Side-chain recognition between a minibinder and a DUF3783 protein

The target is a bacterial protein containing a DUF3783 domain. Its binding site combines an exposed strand with neighboring helices and loops, and presents both hydrophobic and charged side chains.

Target sequence: MDGSPRLLVWNFTQDEKARLDHMLEMVQAPPAHAIAPERGHLVVRDILHTDTTGEEPFQCDEKIVLFYNIPQKGIYFLIQKFKDAGLPKPIFAVVTEHSINWPFSELAEHLIAERNAVQSRQSKQEDSA

The starting minibinder, 82 residues long: NPPPPGAYKYISDHQVELPNLIKFEPGEDPEVSLRKSYERMLRKIEGMPLSPEERAYYRRVAREFYEDILADIREEKARAAQ

The predicted pose of the binder on its target:
């Protein structure tokens, strides 16, 4: 996958984004680009590589962070730094050669479903105890 | 049906904690330290509340960490032997 490495972030407030940007600068990491609500239905490739404006805002209350073209070791390092900075916990995922061709809104729905499935299994195990 | 684990490359809290189990002891052969770390990761995965499909995926993630670091260690040993 070619292209400048970066993070795409969803539903971070202005203050949260500023804190994230500060952390990324301190560790010399790739920059974070916020996905505006109006661009939330665009295909991820277009979000990464164009200035295209969408028509309808995407409504999603989850916070999401996508890693684009960042090596695996770097991703896990950044997730640890994210936690250390006390930022709100988002859904983390990697942009793949497949998901780059999906509308961000559809990717977001799939990520939420996967996170919920994991959490549902975890809750059932704890209740059994 | 929910998507299989890793279909969209979601990174769960379980995955985030795996590389934290990697430790290298002073004076120990780093391949031995890495092997012990890999076994710790597998034991952690075995104890997690995972579906069989999730368990297989997380074991693959652990193996990738092991193989990547092992290759680095062996390159360093090869250079030191010259």
């Amino acid at each position: 996958m070619d292209g400048s490495p970066r993070l795409l972030v969803w539903n971070f407030t202005q203050d949260e984004k500023a804190r994230l940007d500060h952390m990324l600068e301190m560790v010399q990491a790739p920059p974070a680009h916020a996905i505006a609500p109006e661009r939330g239905h665009l295909v991820v490739r277009d979000i990464l590589h164009t200035d295209t404006t969408g028509e309808e805002p995407f409504q999603c209350d989850e916070k999401i962070v996508l890693f684009y073209n960042i090596p695996q070791k770097g991703i896990y390092f950044l997730i640890q730094k994210f936690k250390d900075a006390g930022l709100p916990k988002p859904i983390f995922a990697v942009v793949t050669e497949h998901s780059i061709n999906w509308p961000f809104s559809e990717l977001a729905e799939h990520l939420i479903a996967e996170r919920n499935a994991v959490q549902s299994r975890q809750s059932k195990q704890e209740d059994s105890a | 049906n929910p998507p299989p684990p890793g279909a969209y490359k979601y990174i769960s809290d379980h995955q985030v904690e795996l590389p934290n189990l990697i430790k290298f002891e002073p004076g120990e052969d780093p391949e031995v330290s890495l092997r012990k770390s890999y076994e710790r990761m597998l034991r952690k995965i075995e104890g997690m509340p995972l579906s069989p499909e999730e368990r297989a995926y997380y074991r693959r993630v652990a193996r990738e960490f092991y193989e990547d670091i092992l290759a680095d260690i062996r390159e360093e040993k090869a250079r030191a032997a010259q």

All structures and changes in binding described here come from computational prediction, with no laboratory measurement. Each candidate makes one or two swaps in the parent sequence, the best design up to that point, and is compared with it.

The first candidate combines K9G and H14Y. If these swaps were made, binding to the target would be expected to improve. In a binder loop, K9 lies against target V94 and T96 and shares a backbone hydrogen bond with V94. Glycine keeps that bond and gives up the packing. In the binder's first helix, H14 touches target Q122, whereas Y14 finds no steady partner. These contacts do not explain the gain, and neither swap can be credited alone. Both are carried forward.

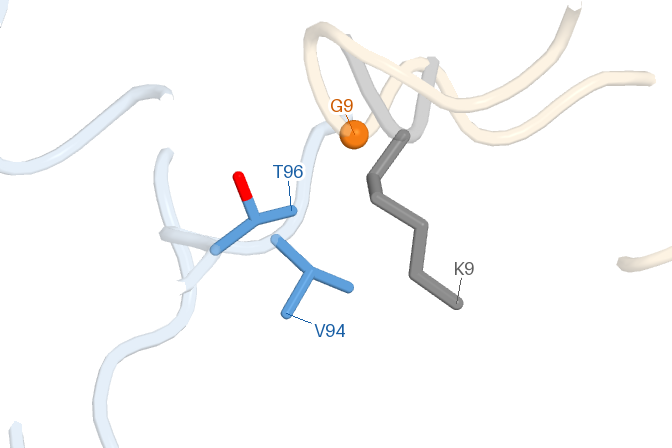
K9G beside target V94 and T96, with the old side chain in gray, the new residue in orange and target residues in blue. Dashes in these pictures mark polar contacts in a single prediction; only those that persist from model to model count as bonds in the text.

The next entry pairs I11T with D13N, and the predicted verdict is a severely impaired binder. In the parent sequence, I11 nestles among target F67, I79, F92 and A93, its backbone bonded to that of F92, while binder D13 forms a salt bridge with target K89. The candidate cannot be placed reliably on the target, so its contacts are unknown. Making a hydrophobic anchor polar while removing a charge plausibly costs too much.

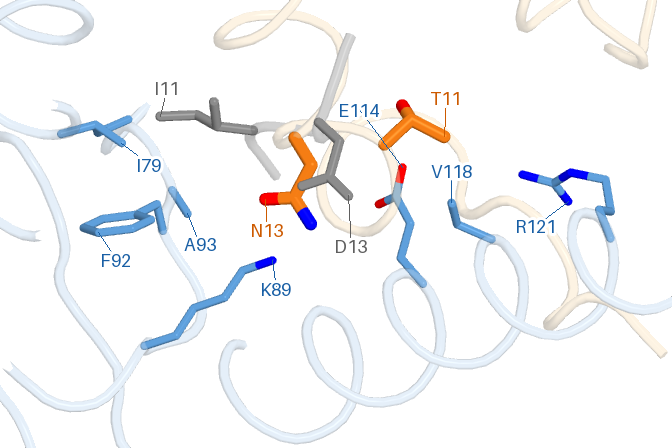
I11T and D13N, overlaid on the parent's pose, near target I79, K89, F92 and A93.

With P19W, predicted affinity appears higher than that of the parent sequence. The proline, in the binder's first helix, touches only target Y76. Tryptophan spreads across target Q72, I75 and Y76 and hydrogen-bonds to Q72, while neighboring binder N20 gains a hydrogen bond to Y76. A broad aromatic ring seems to cover this helical face better than proline can. The swap joins the parent sequence.

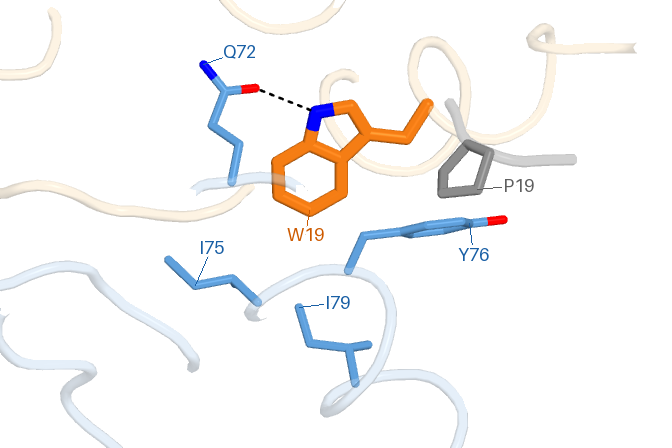
P19W with target Q72, I75, Y76 and I79.

Y8F with G9M is computed to be unfavorable against this target. Binder F8 keeps the tyrosine's contacts with target W102, L107 and H110 and adds S99. Binder M9 retains the backbone bond to target V94 and lays its side chain against V94 and T96. The added contacts bring no benefit and do not reveal which swap does the harm. The pair is set aside.

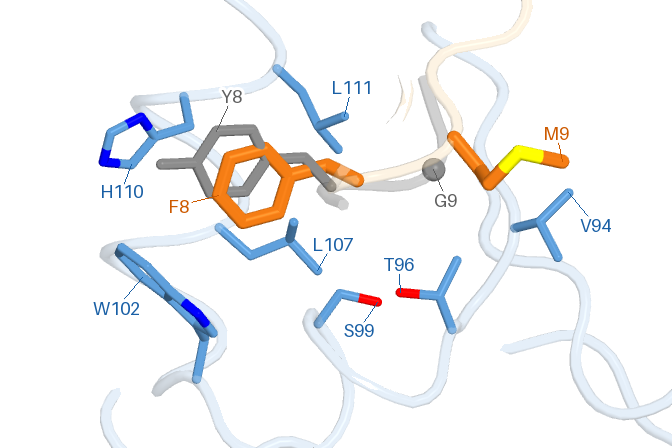
Y8F and G9M among target V94, T96, S99, W102, L107 and H110.

If D72N were introduced in the binder's third helix, modelled binding would probably be compromised. The aspartate forms a salt bridge with target K73, which the asparagine only grazes, and binder D68 also loses touch with that lysine. Because asparagine is nearly the same size as aspartate but neutral, the missing negative charge is the likely cause. The binder keeps D72.

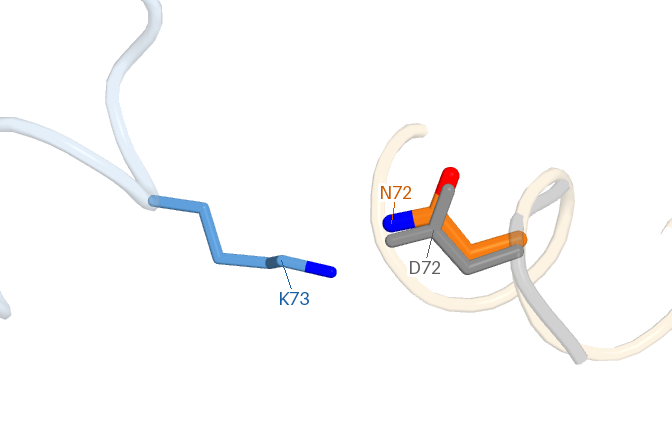
Binder swap D72N beside target K73.

For the candidate carrying G9M and I11L, the computed verdict is a greatly impaired binder. Both backbone bonds to the target strand survive. Binder M9 now leans toward target W102 and L107, while binder Y8 loses W102, and L11 lacks the isoleucine's contact with target I79. Methionine may compete with the adjacent ring for space, and leucine's different branching may fit less well, but their shares of the loss cannot be separated. Neither is retained.

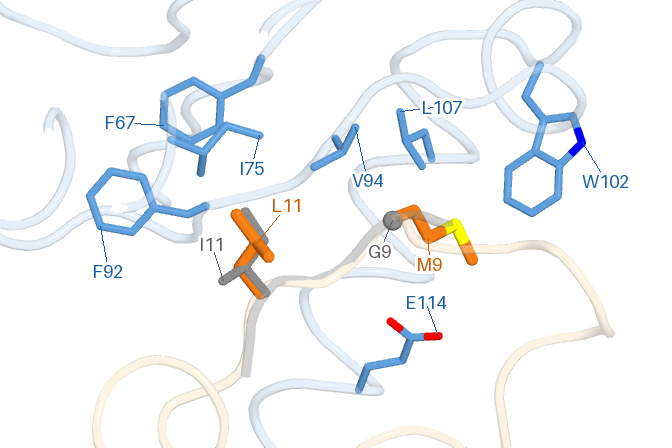
G9M and I11L with target F67, F92, V94, W102 and L107.

The predicted affinity of the P49D candidate seems about the same as that of the parent sequence. This proline sits in a binder loop and rests against target R121. Aspartate could in principle pair with the arginine, but it makes only a glancing contact and forms no salt bridge. Placing an opposite charge nearby is apparently not enough, and P49 stays.

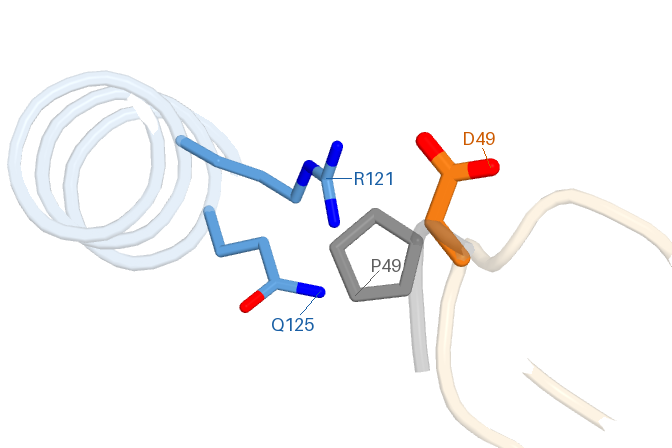
P49D near target R121 and Q125.

W19L has an unfavorable predicted effect on binding. Leucine still touches target Y76, but it loses the tryptophan's packing against target Q72 and I75, along with the hydrogen bond to Q72. Hydrophobic character alone therefore seems insufficient here, and a flat ring may suit the surface better than a branched aliphatic chain. The parent sequence is unchanged.

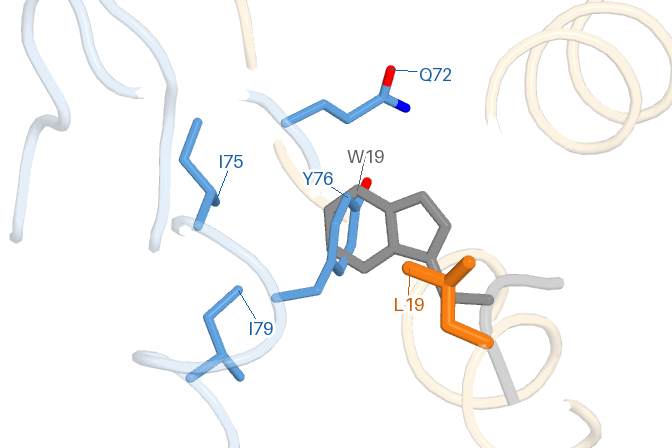
W19L with target Q72, I75, Y76 and I79.

Were Y8F and W19Y made together, binding would be expected to improve. Binder F8 adds target H98 to the existing contacts with W102, L107 and H110. Binder Y19 reaches only target Y76, but binder I11 and Q15 now engage that residue too, and the backbone of binder G6 bonds to target E114. The smaller ring may let its neighbors settle differently, although neither swap is isolated. Both enter the parent sequence. That F8 is acceptable here also casts suspicion on G9M in their earlier pairing.

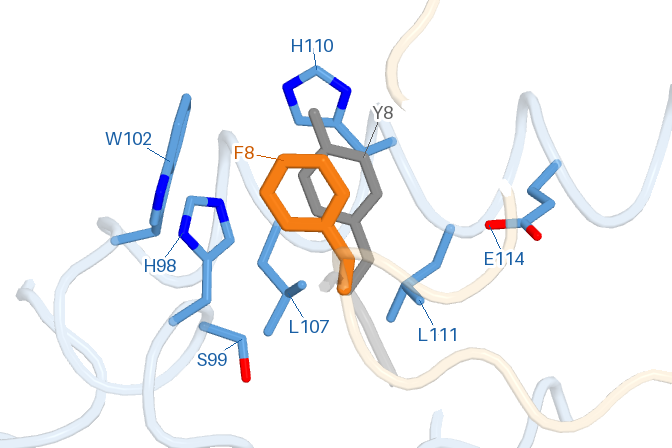
Y8F among target H98, W102, L107, H110 and E114.

The entry combining P5Y and Y19P is judged, by prediction, an impaired binder. Binder P5 only brushes target E114, and tyrosine in its place finds no lasting contact. Binder P19 still meets target Y76, but the bond from binder G6 to target E114 disappears. The result agrees with the earlier advantage of an aromatic ring over proline at position 19, though P5Y may contribute. Both swaps are dropped.

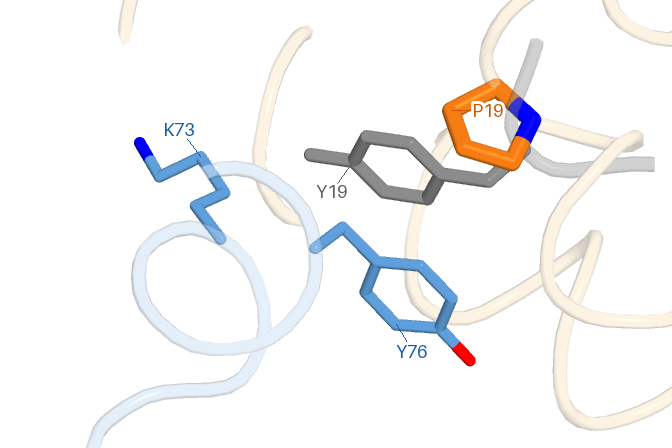
Y19P beside target K73 and Y76.

With F65S, modelled affinity appears lower than that of the parent sequence. From the binder's third helix, F65 lies against target Q72 and Y76. Serine offers a hydrogen bond to Q72 but no longer reaches Y76, and binder I11 loses its Y76 contact as well. A small polar group seems a poor exchange for the ring's packing surface, so F65 remains.

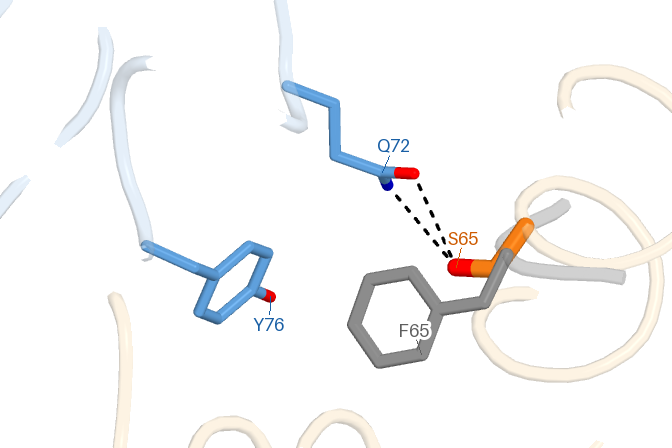
F65S with target Q72 and Y76.

G9L, made alone, is predicted to be unfavorable. Leucine preserves the backbone bond to target V94 and adds contacts with target T96, S99 and W102, but binder F8 loses target H98 and L107. A bulky side chain here may disturb the seating of the loop, or the loop may need glycine's backbone freedom. Either reading fits the candidates involving lysine and methionine. Glycine is kept.

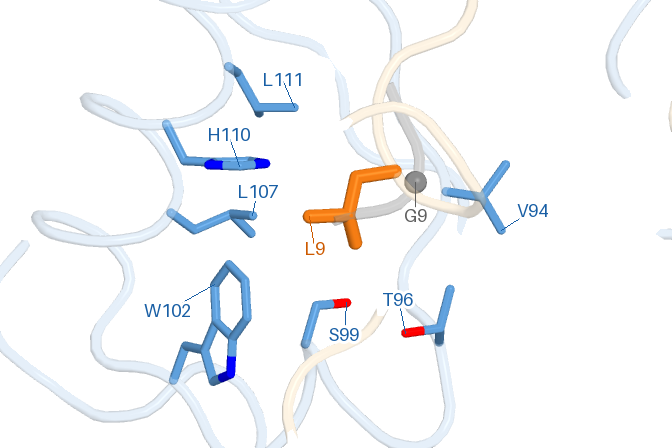
G9L among target V94, T96, S99, W102 and L107.

If A7S and Y10W were made, predicted binding would be essentially untouched. Binder position 7 only skims target T96 and H98, with serine also brushing S99. At binder position 10, tryptophan keeps the tyrosine's contacts with target E114 and R115 and trades I91 for L111 and V118. This surface appears to accept either large ring, and the parent sequence stands.

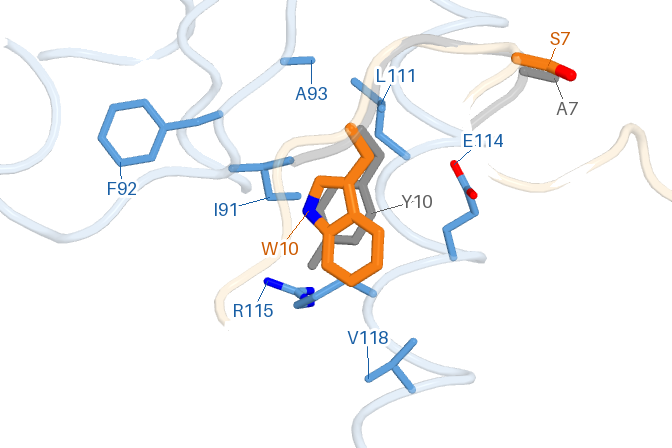
Y10W and A7S, with target I91, L111, E114, R115 and V118.

For Y19I together with F65K, the computed verdict is a much poorer binder. Binder I19 touches target Y76, I79 and Q80, with a backbone bond to Q80. Binder K65 contacts and hydrogen-bonds to Y76 but leaves target Q72. Meanwhile binder I11 and Q15 lose their hold on Y76. Removing both aromatic partners of this target tyrosine probably outweighs the new contacts, and the candidate is discarded.

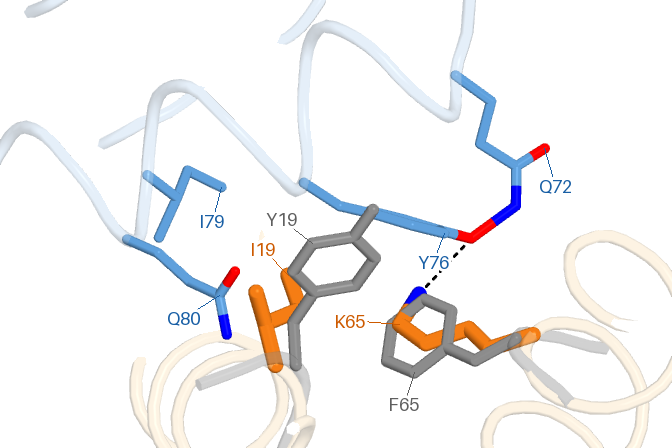
Y19I and F65K, with the parent overlaid on the new pose, near target Q72, Y76, I79 and Q80.

The candidate with D13E and E64D seemingly matches the parent sequence in predicted affinity. Binder E13 maintains the salt bridge to target K89 and also lies along its side chain, while binder position 64 hardly reaches target Q72 in either form. Both swaps preserve charge, which appears to matter more than length in the pairing with K89. Neither is adopted.

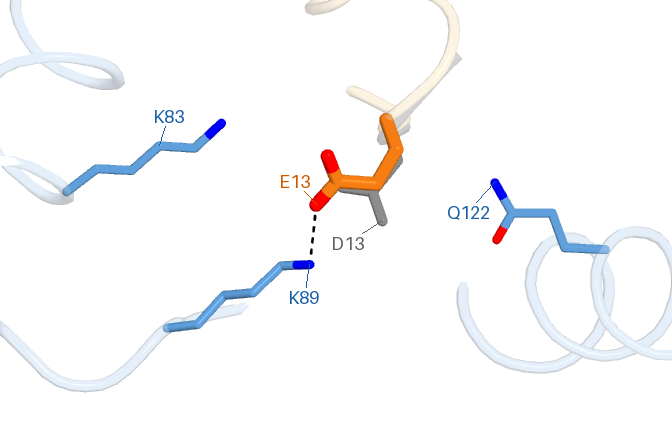
D13E near target K83, K89 and Q122.

P5N with F8N is modelled as unfavorable for binding. Binder N5 has no stable partner. Binder N8 touches target W102 and L111 but gives up the ring's contacts with H98, L107 and H110, and the bond from binder G6 to target E114 is lost. A small amide is probably a poor substitute in this largely aromatic and aliphatic patch, though the loss of proline may also count. These swaps are not kept.

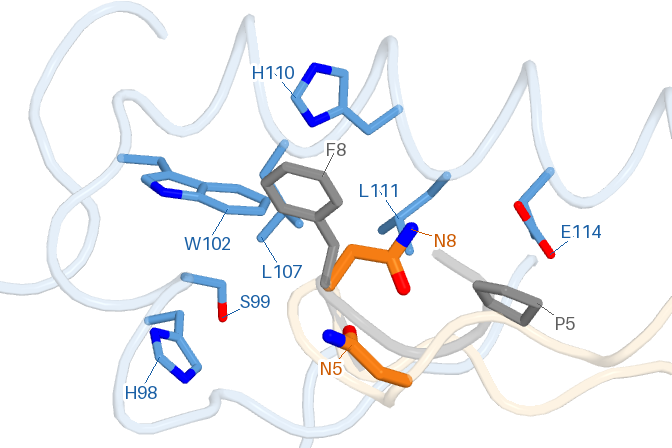
F8N and P5N, with target H98, W102, L107, H110, L111 and E114.

The best design overall is the candidate that introduces Y8F and W19Y. It differs from the start by Y8F, K9G, H14Y and P19Y, and it is predicted to bind far better, with a confidently modelled interface.

Final sequence: NPPPPGAFGYISDYQVELYNLIKFEPGEDPEVSLRKSYERMLRKIEGMPLSPEERAYYRRVAREFYEDILADIREEKARAAQ

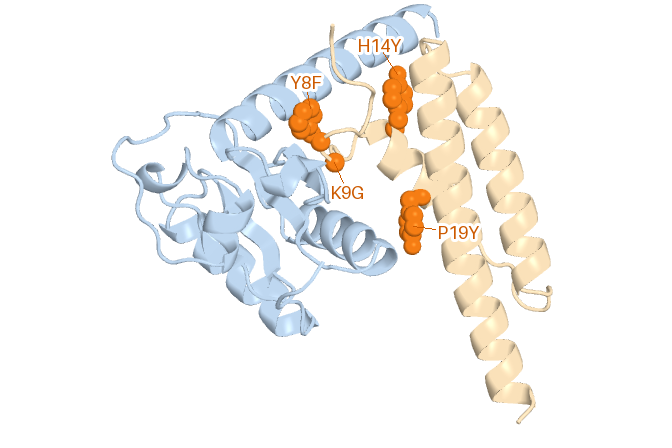
The final complex, with the target in pale blue, the binder in pale orange and side chains that differ from the start as orange spheres.

The predictions favor a binder loop that pairs with the target strand, through backbone bonds from binder positions 9 and 11 to target V94 and F92. Along this loop they favor an aromatic ring at 8 against target W102, L107 and H110, glycine at 9, tyrosine or tryptophan at 10, and isoleucine at 11 against target F67 and I79. Of these preferences, only glycine is supported by a swap made alone.

Around target Y76, the predictions favor aromatic side chains at binder positions 19 and 65. They also favor an acid at binder position 72 for target K73 and, less certainly, at 13 for target K89. The changes to avoid are bulk at binder position 9, replacement of I11, exchange of the interface rings for aliphatic or small polar groups, and neutralization of those acids, even when the substitute makes new contacts of its own.